A helical minibinder against a coral fibroblast growth factor

The starting design was a 74-residue helical minibinder that lay across several strands and loops of a fibroblast growth factor from stony corals (Scleractinia).

Target sequence: MISCNKSLTSRWGFYLQIDEQGNVHGVREKDDYCVFEMKTTDFAKVTIRGLQSNAYFAMNDRGNLYTTDTQNPSCIWKEIHHTDGYNYYESDQHNGFFLALKRRGDPKNGRETALGQVSCAFLVTTITHNAT

Starting binder sequence: MSISEIFSLIVEALVEAYEKVKKNPTPENRKELLKLAIALQKLLKKNPELENYSHSLVEMVKGNPEEFIDQYFQ

The two are predicted to dock like this:
Amino acid sequence: MISCNKSLTSRWGFYLQIDEQGNVHGVREKDDYCVFEMKTTDFAKVTIRGLQSNAYFAMNDRGNLYTTDTQNPSCIWKEIHHTDGYNYYESDQHNGFFLALKRRGDPKNGRETALGQVSCAFLVTTITHNAT
Amino acid sequence: MSISEIFSLIVEALVEAYEKVKKNPTPENRKELLKLAIALQKLLKKNPELENYSHSLVEMVKGNPEEFIDQYFQ
């Protein structure tokens, strides 16, 4: 069984986070809210759930990156490993809308995203135990 | 060509082969998908750092690729 616990580091240098309130951030220092369960739902598709927040990253039809505690189709991401060496997560429901952080670490609207942008690029690291 | 580029090219071919089986599940199409899954498995064995590159596809090829693929197509 492959470990599903991951952290995601944006190409900007932030750790992706869902905080206690369910808000998405990029943070400079990793904490327990930066640890995610990445779970395969179909061929090359995943959900990404914060272990501490118990919230899933989701994308809506207006391109707003949000979180929800109830898994639904808006929580499914196509997992893409690009030739630039980074992973990209494209909304399964909304083609062309990517999981992204702006240069300052705030969430980026999916309407402003595209494959290969720095804002959409993540390095994924497997966690061998829960962050505390 | 970097190892990341090689991984990505195999993955692109693998996704294409998967869609082909999904649309038309002939023995030939299933065999091509299996060949690509095995190629990815071999690449991962030689380059364990690639396990972080794709959770979904690494999960597929770390076990028995034939059984994993069969689960999607019954």
């Amino acid at each position: 069984m492959i470990s599903c616990n991951k952290s995601l580091t944006s190409r900007w240098g932030f750790y992706l986070q869902i905080d206690e309130q369910g808000n998405v951030h990029g943070v400079r220092e990793k904490d327990d809210y930066c640890v995610f369960e990445m779970k395969t739902t179909d061929f090359a598709k995943v959900t990404i759930r914060g272990l501490q927040s118990n919230a899933y990253f989701a994308m809506n039809d207006r391109g707003n990156l949000y979180t929800t505690d109830t898994q639904n189709p808006s929580c499914i991401w196509k997992e893409i490993h690009h030739t630039d060496g980074y992973n990209y997560y494209e909304s399964d429901q909304h083609n062309g809308f990517f999981l992204a952080l702006k240069r300052r670490g705030d969430p980026k609207n999916g309407r402003e995203t595209a494959l290969g942008q720095v804002s959409c690029a993540f390095l994924v690291t497997t966690i061998t135990h829960n962050a505390t | 060509m970097s190892i990341s580029e090689i991984f990505s090219l195999i993955v692109e071919a693998l996704v294409e082969a998967y869609e082909k089986v999904k649309k038309n599940p002939t023995p030939e199409n299933r065999k091509e998908l299996l060949k690509l899954a095995i190629a990815l498995q071999k690449l991962l064995k030689k380059n364990p750092e690639l396990e972080n590159y794709s959770h979904s596809l690494v999960e597929m090829v770390k076990g028995n690729p034939e059984e994993f693929i069969d689960q999607y197509f019954q």

The binder's Leu14, Val15 and Tyr18 (helix 1), Leu57 and Met60 (helix 4) and Tyr72 (helix 5) gathered around Phe43, in a target loop. Binder residues 52 to 56 made hydrogen bonds to the target's strands, at Met38, Glu79, His81, Asn87 and Thr126. Elsewhere, the binder's Phe7 and Ser8 rested on target His81 and Thr83, while its Val58, Glu59 and Lys62 met target Ile2.

Every structure and every effect on binding described here came from computation, not experiment. Each candidate was built from, and compared with, the best design up to that point, called the parent sequence.

For the first candidate, Lys35Arg, the predicted binding verdict was neutral. Neither side chain at this helix 2 position made a lasting contact with the target, and the positive charge was conserved, so the interface had little reason to respond.

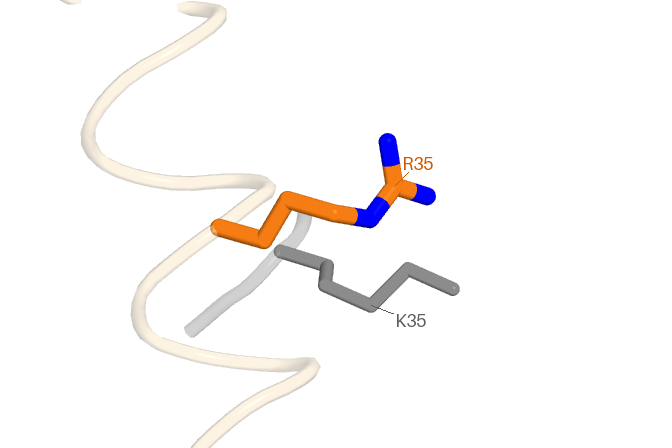
Lys35Arg, with no target residue near enough to draw; close-ups show the old side chain in gray, the new one in orange and target residues in blue. Dashes in these pictures mark polar contacts in a single prediction; the text follows the consensus of the predictions, so the two can differ.

The Glu5Arg+Leu57Gln mutant was expected to bind about as well as the parent sequence. Position 5 stayed clear of the target. Leu57 had packed against target Phe43 and Ala44, whereas the polar glutamine only grazed these and Glu79. The leucine's packing therefore seemed dispensable, and the mutations were not kept.

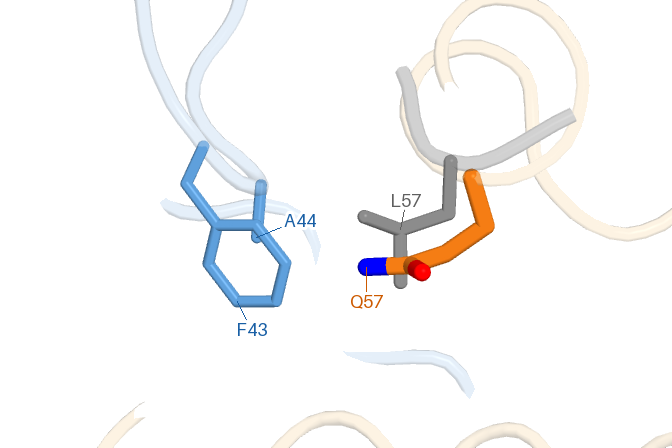
Leu57Gln beside target Phe43 and Ala44.

After Lys62Val, the modelled interface was plausibly as stable as before. The short valine, in the loop after helix 4, lost the lysine's contact with target Ile2. Hydrogen bonds shifted elsewhere, with binder Glu51 gaining one to target Thr126 and binder Tyr53 losing one to target His81, so gains and losses may have cancelled.

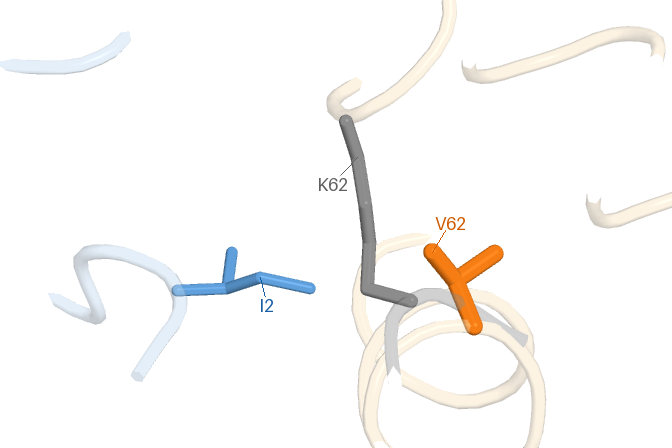
Lys62Val beside target Ile2.

What Tyr18Leu did, basically, was reduce predicted binding. The tyrosine had lain against target Phe43, and a smaller, nonaromatic leucine might cover that ring less well. The mutant could not be placed reliably on the target, however, so this remained an inference. Tyr18 stayed.

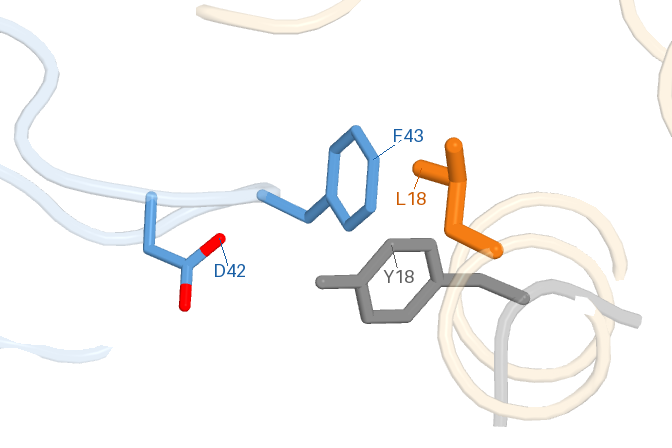
Tyr18Leu near target Asp42 and Phe43.

The calculations indicated that Lys62Gln was roughly neutral toward complex formation. Glutamine preserved the packing on target Ile2 while removing a charge, and binder Asn52 picked up contacts with target Lys6 and Thr125. These brought no clear advantage, and the parent sequence kept its lysine.

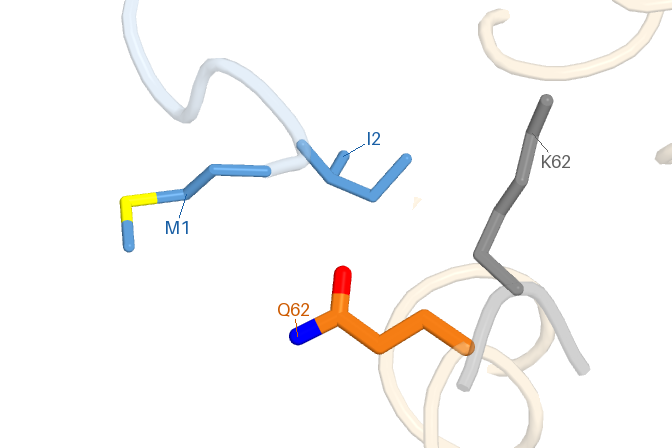
Lys62Gln beside target Met1 and Ile2.

The Leu57Ile+Met60Glu variant was predicted to perform on par with the parent sequence. Both helix 4 positions let go of target Phe43: the isoleucine had no steady partner, and the glutamate only brushed target Ile2 and Thr40. Binder Asn52 also lost its hydrogen bonds to target Thr126. A new salt bridge between binder Lys22 and target Asp42 may have compensated.

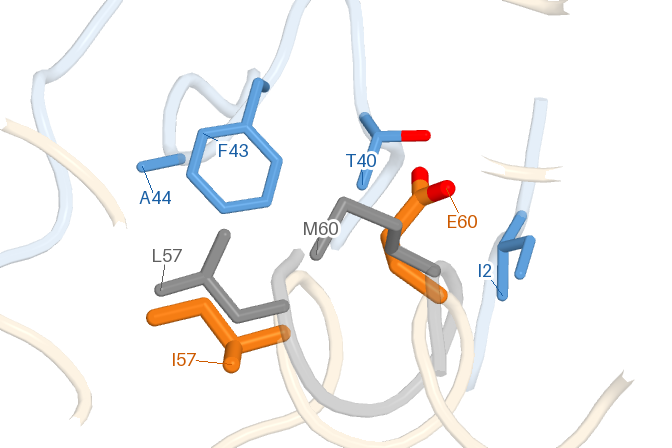
Leu57Ile+Met60Glu with target Ile2, Thr40, Phe43 and Ala44.

For Ser8His+Leu14Tyr, the computed verdict was strongly unfavorable. Ser8 had sat against target Thr83 and Leu14 against target Phe43, and both helix 1 positions now carried bulkier rings. Crowding was a reasonable guess, but no dependable binding arrangement emerged, and neither mutation could be blamed alone.

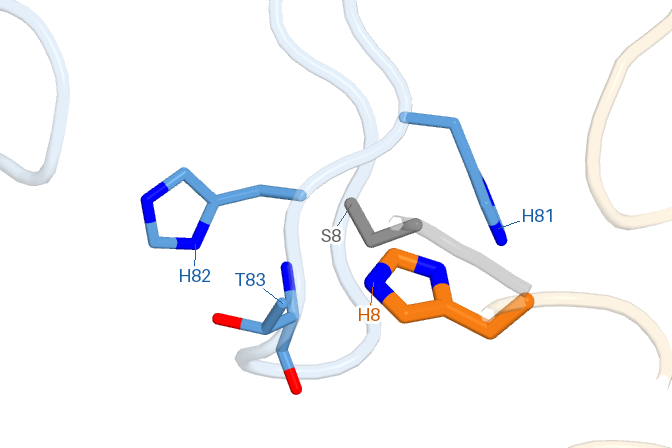
Ser8His near target His81, His82 and Thr83.

The Leu57Tyr+Tyr72Trp mutant was predicted to bind more avidly than the parent sequence. Tyr57 gave up the leucine's contact with target Phe43 but kept Ala44, extended to Glu79 and His81, and hydrogen-bonded to the Glu79 backbone. Trp72 stayed on target Phe43 while leaving Asp42. Tyrosine's reach and tryptophan's broad face could both have helped, though this candidate could not separate them. The pair entered the parent sequence.

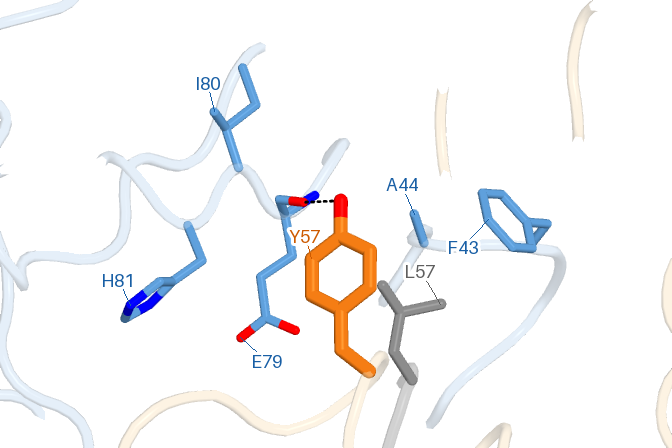
Leu57Tyr among target Phe43, Ala44, Glu79, Ile80 and His81.

With Leu14Trp, the interface was computed to be much less stable. Tryptophan still packed on target Phe43, as leucine had, so the contacts did not explain the drop. Its large ring may have fitted poorly among the binder side chains surrounding that phenylalanine.

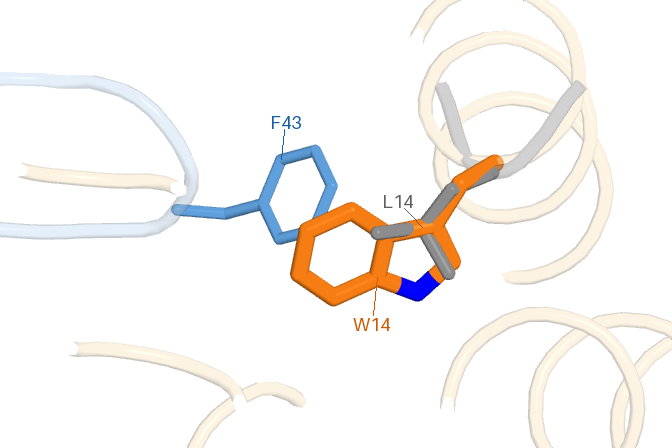
Leu14Trp beside target Phe43.

The effect of Leu14Met+Ser56Lys was to cut predicted binding sharply, leaving no trustworthy model of the complex. Besides altering a partner of target Phe43, this candidate removed the serine that touched target Ala44 and hydrogen-bonded to Glu79. Lysine might seem a natural match for that glutamate, but it may have been too long for the site. Either mutation could have been responsible.

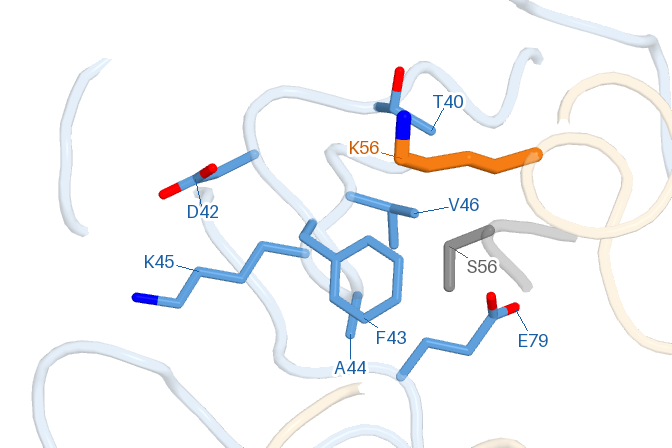
Ser56Lys with nearby target residues, including Thr40, Ala44, Lys45 and Glu79.

The calculations indicated that Lys62Gln, now made alongside Tyr57 and Trp72, favored complex formation. In this parent sequence Lys62 no longer held target Ile2, and glutamine restored the contact. Binder Val58 also packed on Ile2, while binder Ser56 and Glu59 gained contacts with target Thr40. The mutation had perhaps been neutral earlier because there was no lost contact to repair. It was carried forward.

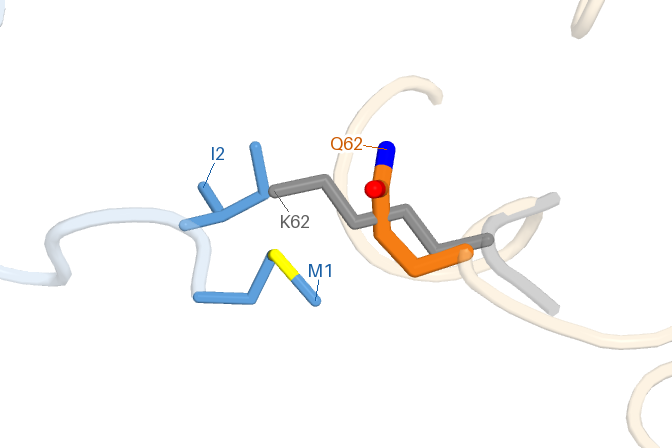
Lys62Gln, in the binder carrying Tyr57 and Trp72, beside target Met1 and Ile2.

On its own, Leu14Met was predicted to perform far worse than the parent sequence. Methionine still touched target Phe43, but binder Tyr57 now leaned on that residue too and lost both its packing and its hydrogen bond with target Glu79. Since tyrosine, tryptophan and methionine had all appeared in poor candidates, leucine's compact, branched shape probably mattered more than hydrophobicity alone.

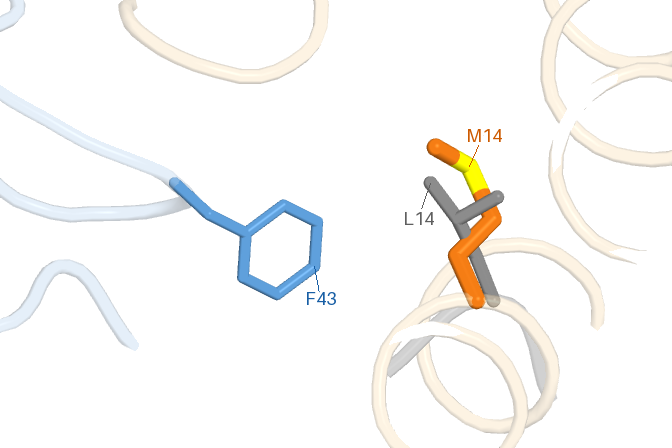
Leu14Met beside target Phe43.

For Tyr53Arg+Gln62Asn, the predicted verdict was neutral. Arg53, in helix 3, lost the tyrosine's packing on target His81 but retained the hydrogen bonds to His81 and Asn87, which came from the binder's backbone and needed no particular side chain. Asn62 still reached target Ile2. The parent sequence went unchanged.

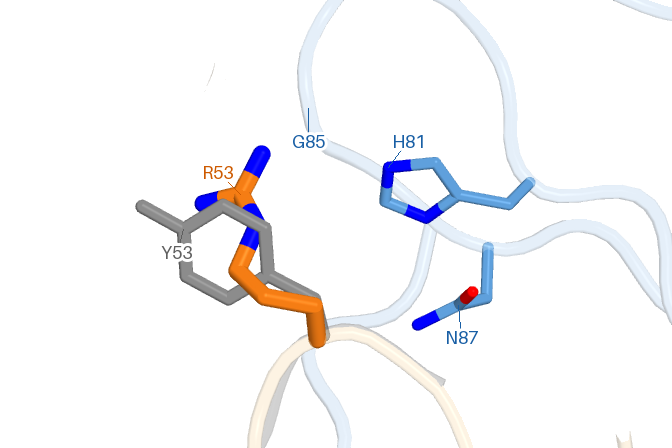
Tyr53Arg near target His81, Gly85 and Asn87.

The Trp72Tyr revertant was expected to bind far less avidly than the parent sequence. Tyrosine touched target Asp42 as well as Phe43, but binder Tyr57 slipped off target His81, and binder Ser56 and Val58 lost target Thr40 and Ile2, respectively. This isolated a contribution from Trp72, whose larger ring seemed to help seat helix 4 in this background.

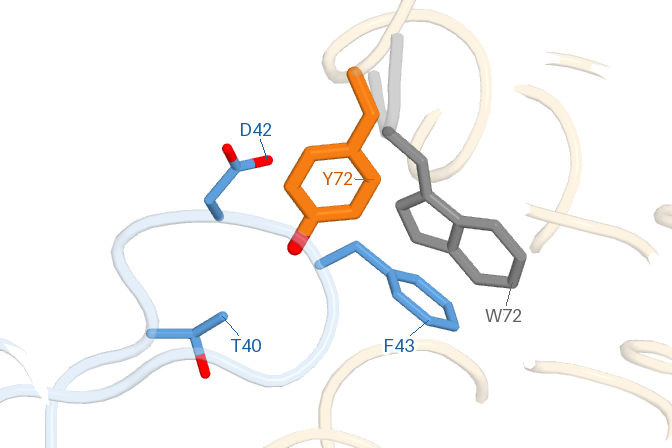
Trp72Tyr near target Thr40, Asp42 and Phe43.

After Ser8Ala, the modelled interface was plausibly more stable. Alanine kept the packing on target Thr83 and gave up a hydrogen bond that the serine had been making to target His81, so contacts alone did not account for the gain. Alanine favors helices and is cheaper to remove from water, either of which might have outweighed that bond. Ala8 joined the parent sequence.

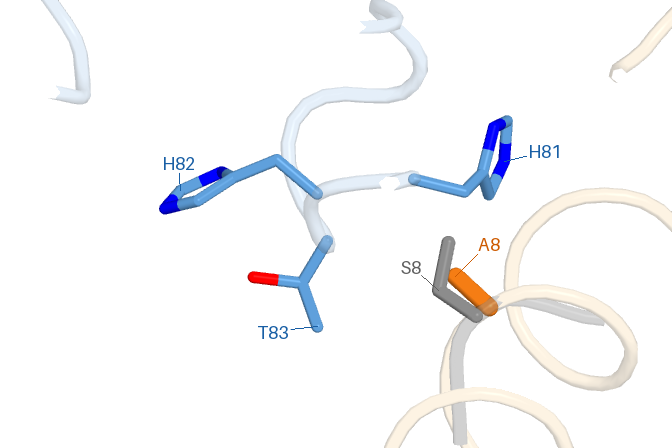
Ser8Ala beside target His81, His82 and Thr83.

What Ser56Leu did was greatly reduce predicted binding. Leucine packed on target Thr40 and Ala44, but the serine's hydrogen bonds to target Glu79 disappeared, as did those from binder His55 and Tyr57. New helix 1 contacts with target His82 and Thr83 did not make up for this. Together with the lysine candidate, the result suggested that position 56 needed a small polar side chain that let its neighbors approach Glu79.

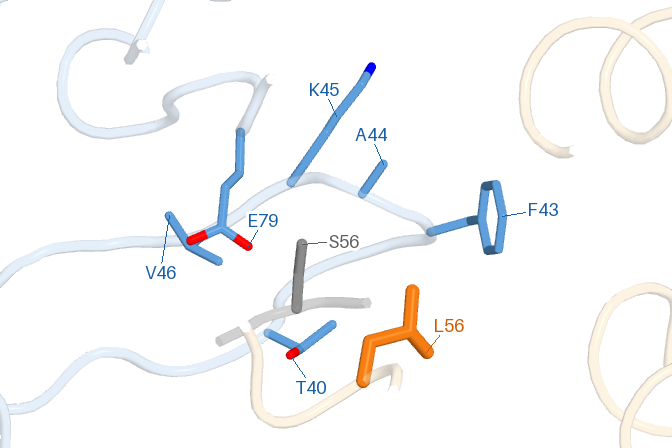
Ser56Leu with nearby target residues, including Thr40, Phe43, Ala44 and Glu79.

The calculations indicated that Glu67Lys+Trp72Tyr strongly disfavored complex formation. Position 67, in helix 5, had no regular target partner with either charge. Tyr72 again touched target Asp42 and Phe43, and helix 4 again lost contacts, this time from Glu59 to the target's Thr40 backbone and from Met60 to target Ala44. Given the earlier single reversion, losing tryptophan was the likelier cause.

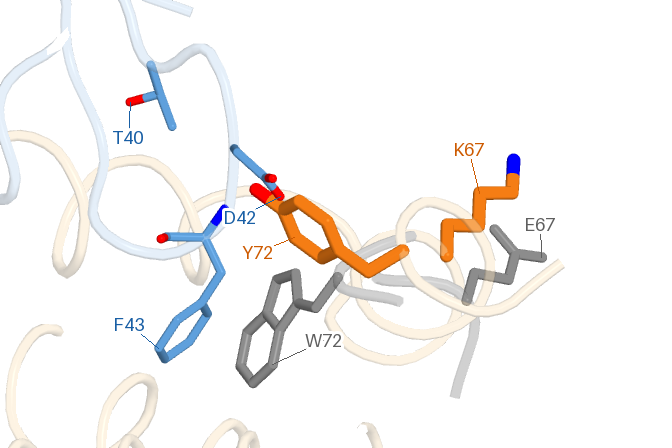
Glu67Lys+Trp72Tyr, with target Thr40, Asp42 and Phe43.

The Tyr57Met variant was predicted to perform worse than the parent sequence. Methionine packed on target Phe43 and Ala44, much as the original leucine had, and gave up the tyrosine's packing on Glu79 and His81 and its hydrogen bond to the Glu79 backbone. That reach to the strand, which leucine, glutamine and isoleucine had also largely lacked, appeared to be what set tyrosine apart. Tyr57 stayed.

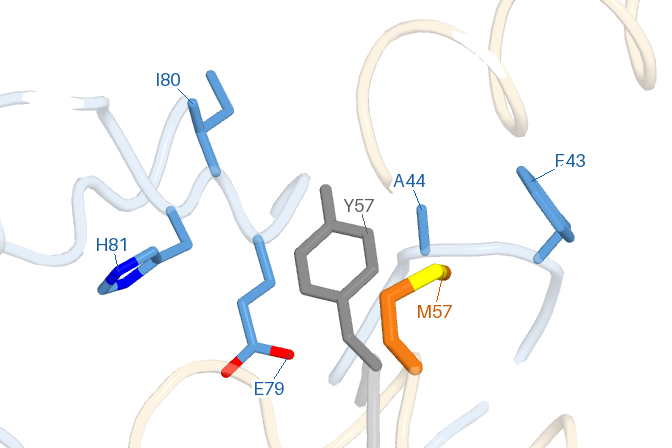
Tyr57Met among target Phe43, Ala44, Glu79, Ile80 and His81.

The best design overall was Ser8Ala+Leu57Tyr+Lys62Gln+Tyr72Trp. It was predicted to bind far better than the starting design, and its interface was modelled with confidence.

Final binder sequence: MSISEIFALIVEALVEAYEKVKKNPTPENRKELLKLAIALQKLLKKNPELENYSHSYVEMVQGNPEEFIDQWFQ

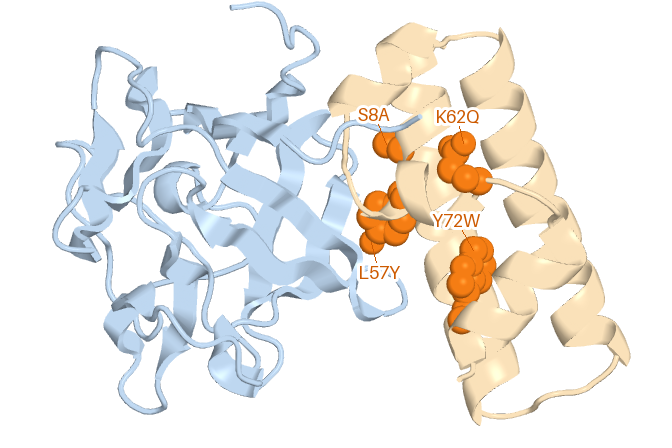
The final complex, with the target in pale blue, the binder in pale orange and the side chains that differ from the start as orange spheres.

Taken together, the predictions favored a closely fitted hydrophobic shell around target Phe43, with leucine at binder position 14, tyrosine at 18 and tryptophan at 72, accompanied by Val15 and Met60. They also favored a hydrogen-bond network around target Glu79, built from the binder's His55 backbone, a small polar Ser56, and a Tyr57 that spanned from target Ala44 to His81. At the edges, they preferred a small alanine at binder position 8 against target Thr83 and, once Tyr57 and Trp72 were present, an uncharged amide at 62 against target Ile2. Binder position 53 appeared to contribute mainly through its backbone, and the changes tried at 5 and 35 seemed to matter little.

The changes to avoid, by the same predictions, were larger or more flexible residues at binder position 14, bulk at 56, and giving up the aromatic side chains at 18 and 57 or the larger ring at 72. Touching Phe43 was not enough when it came at the expense of the contacts along helix 4.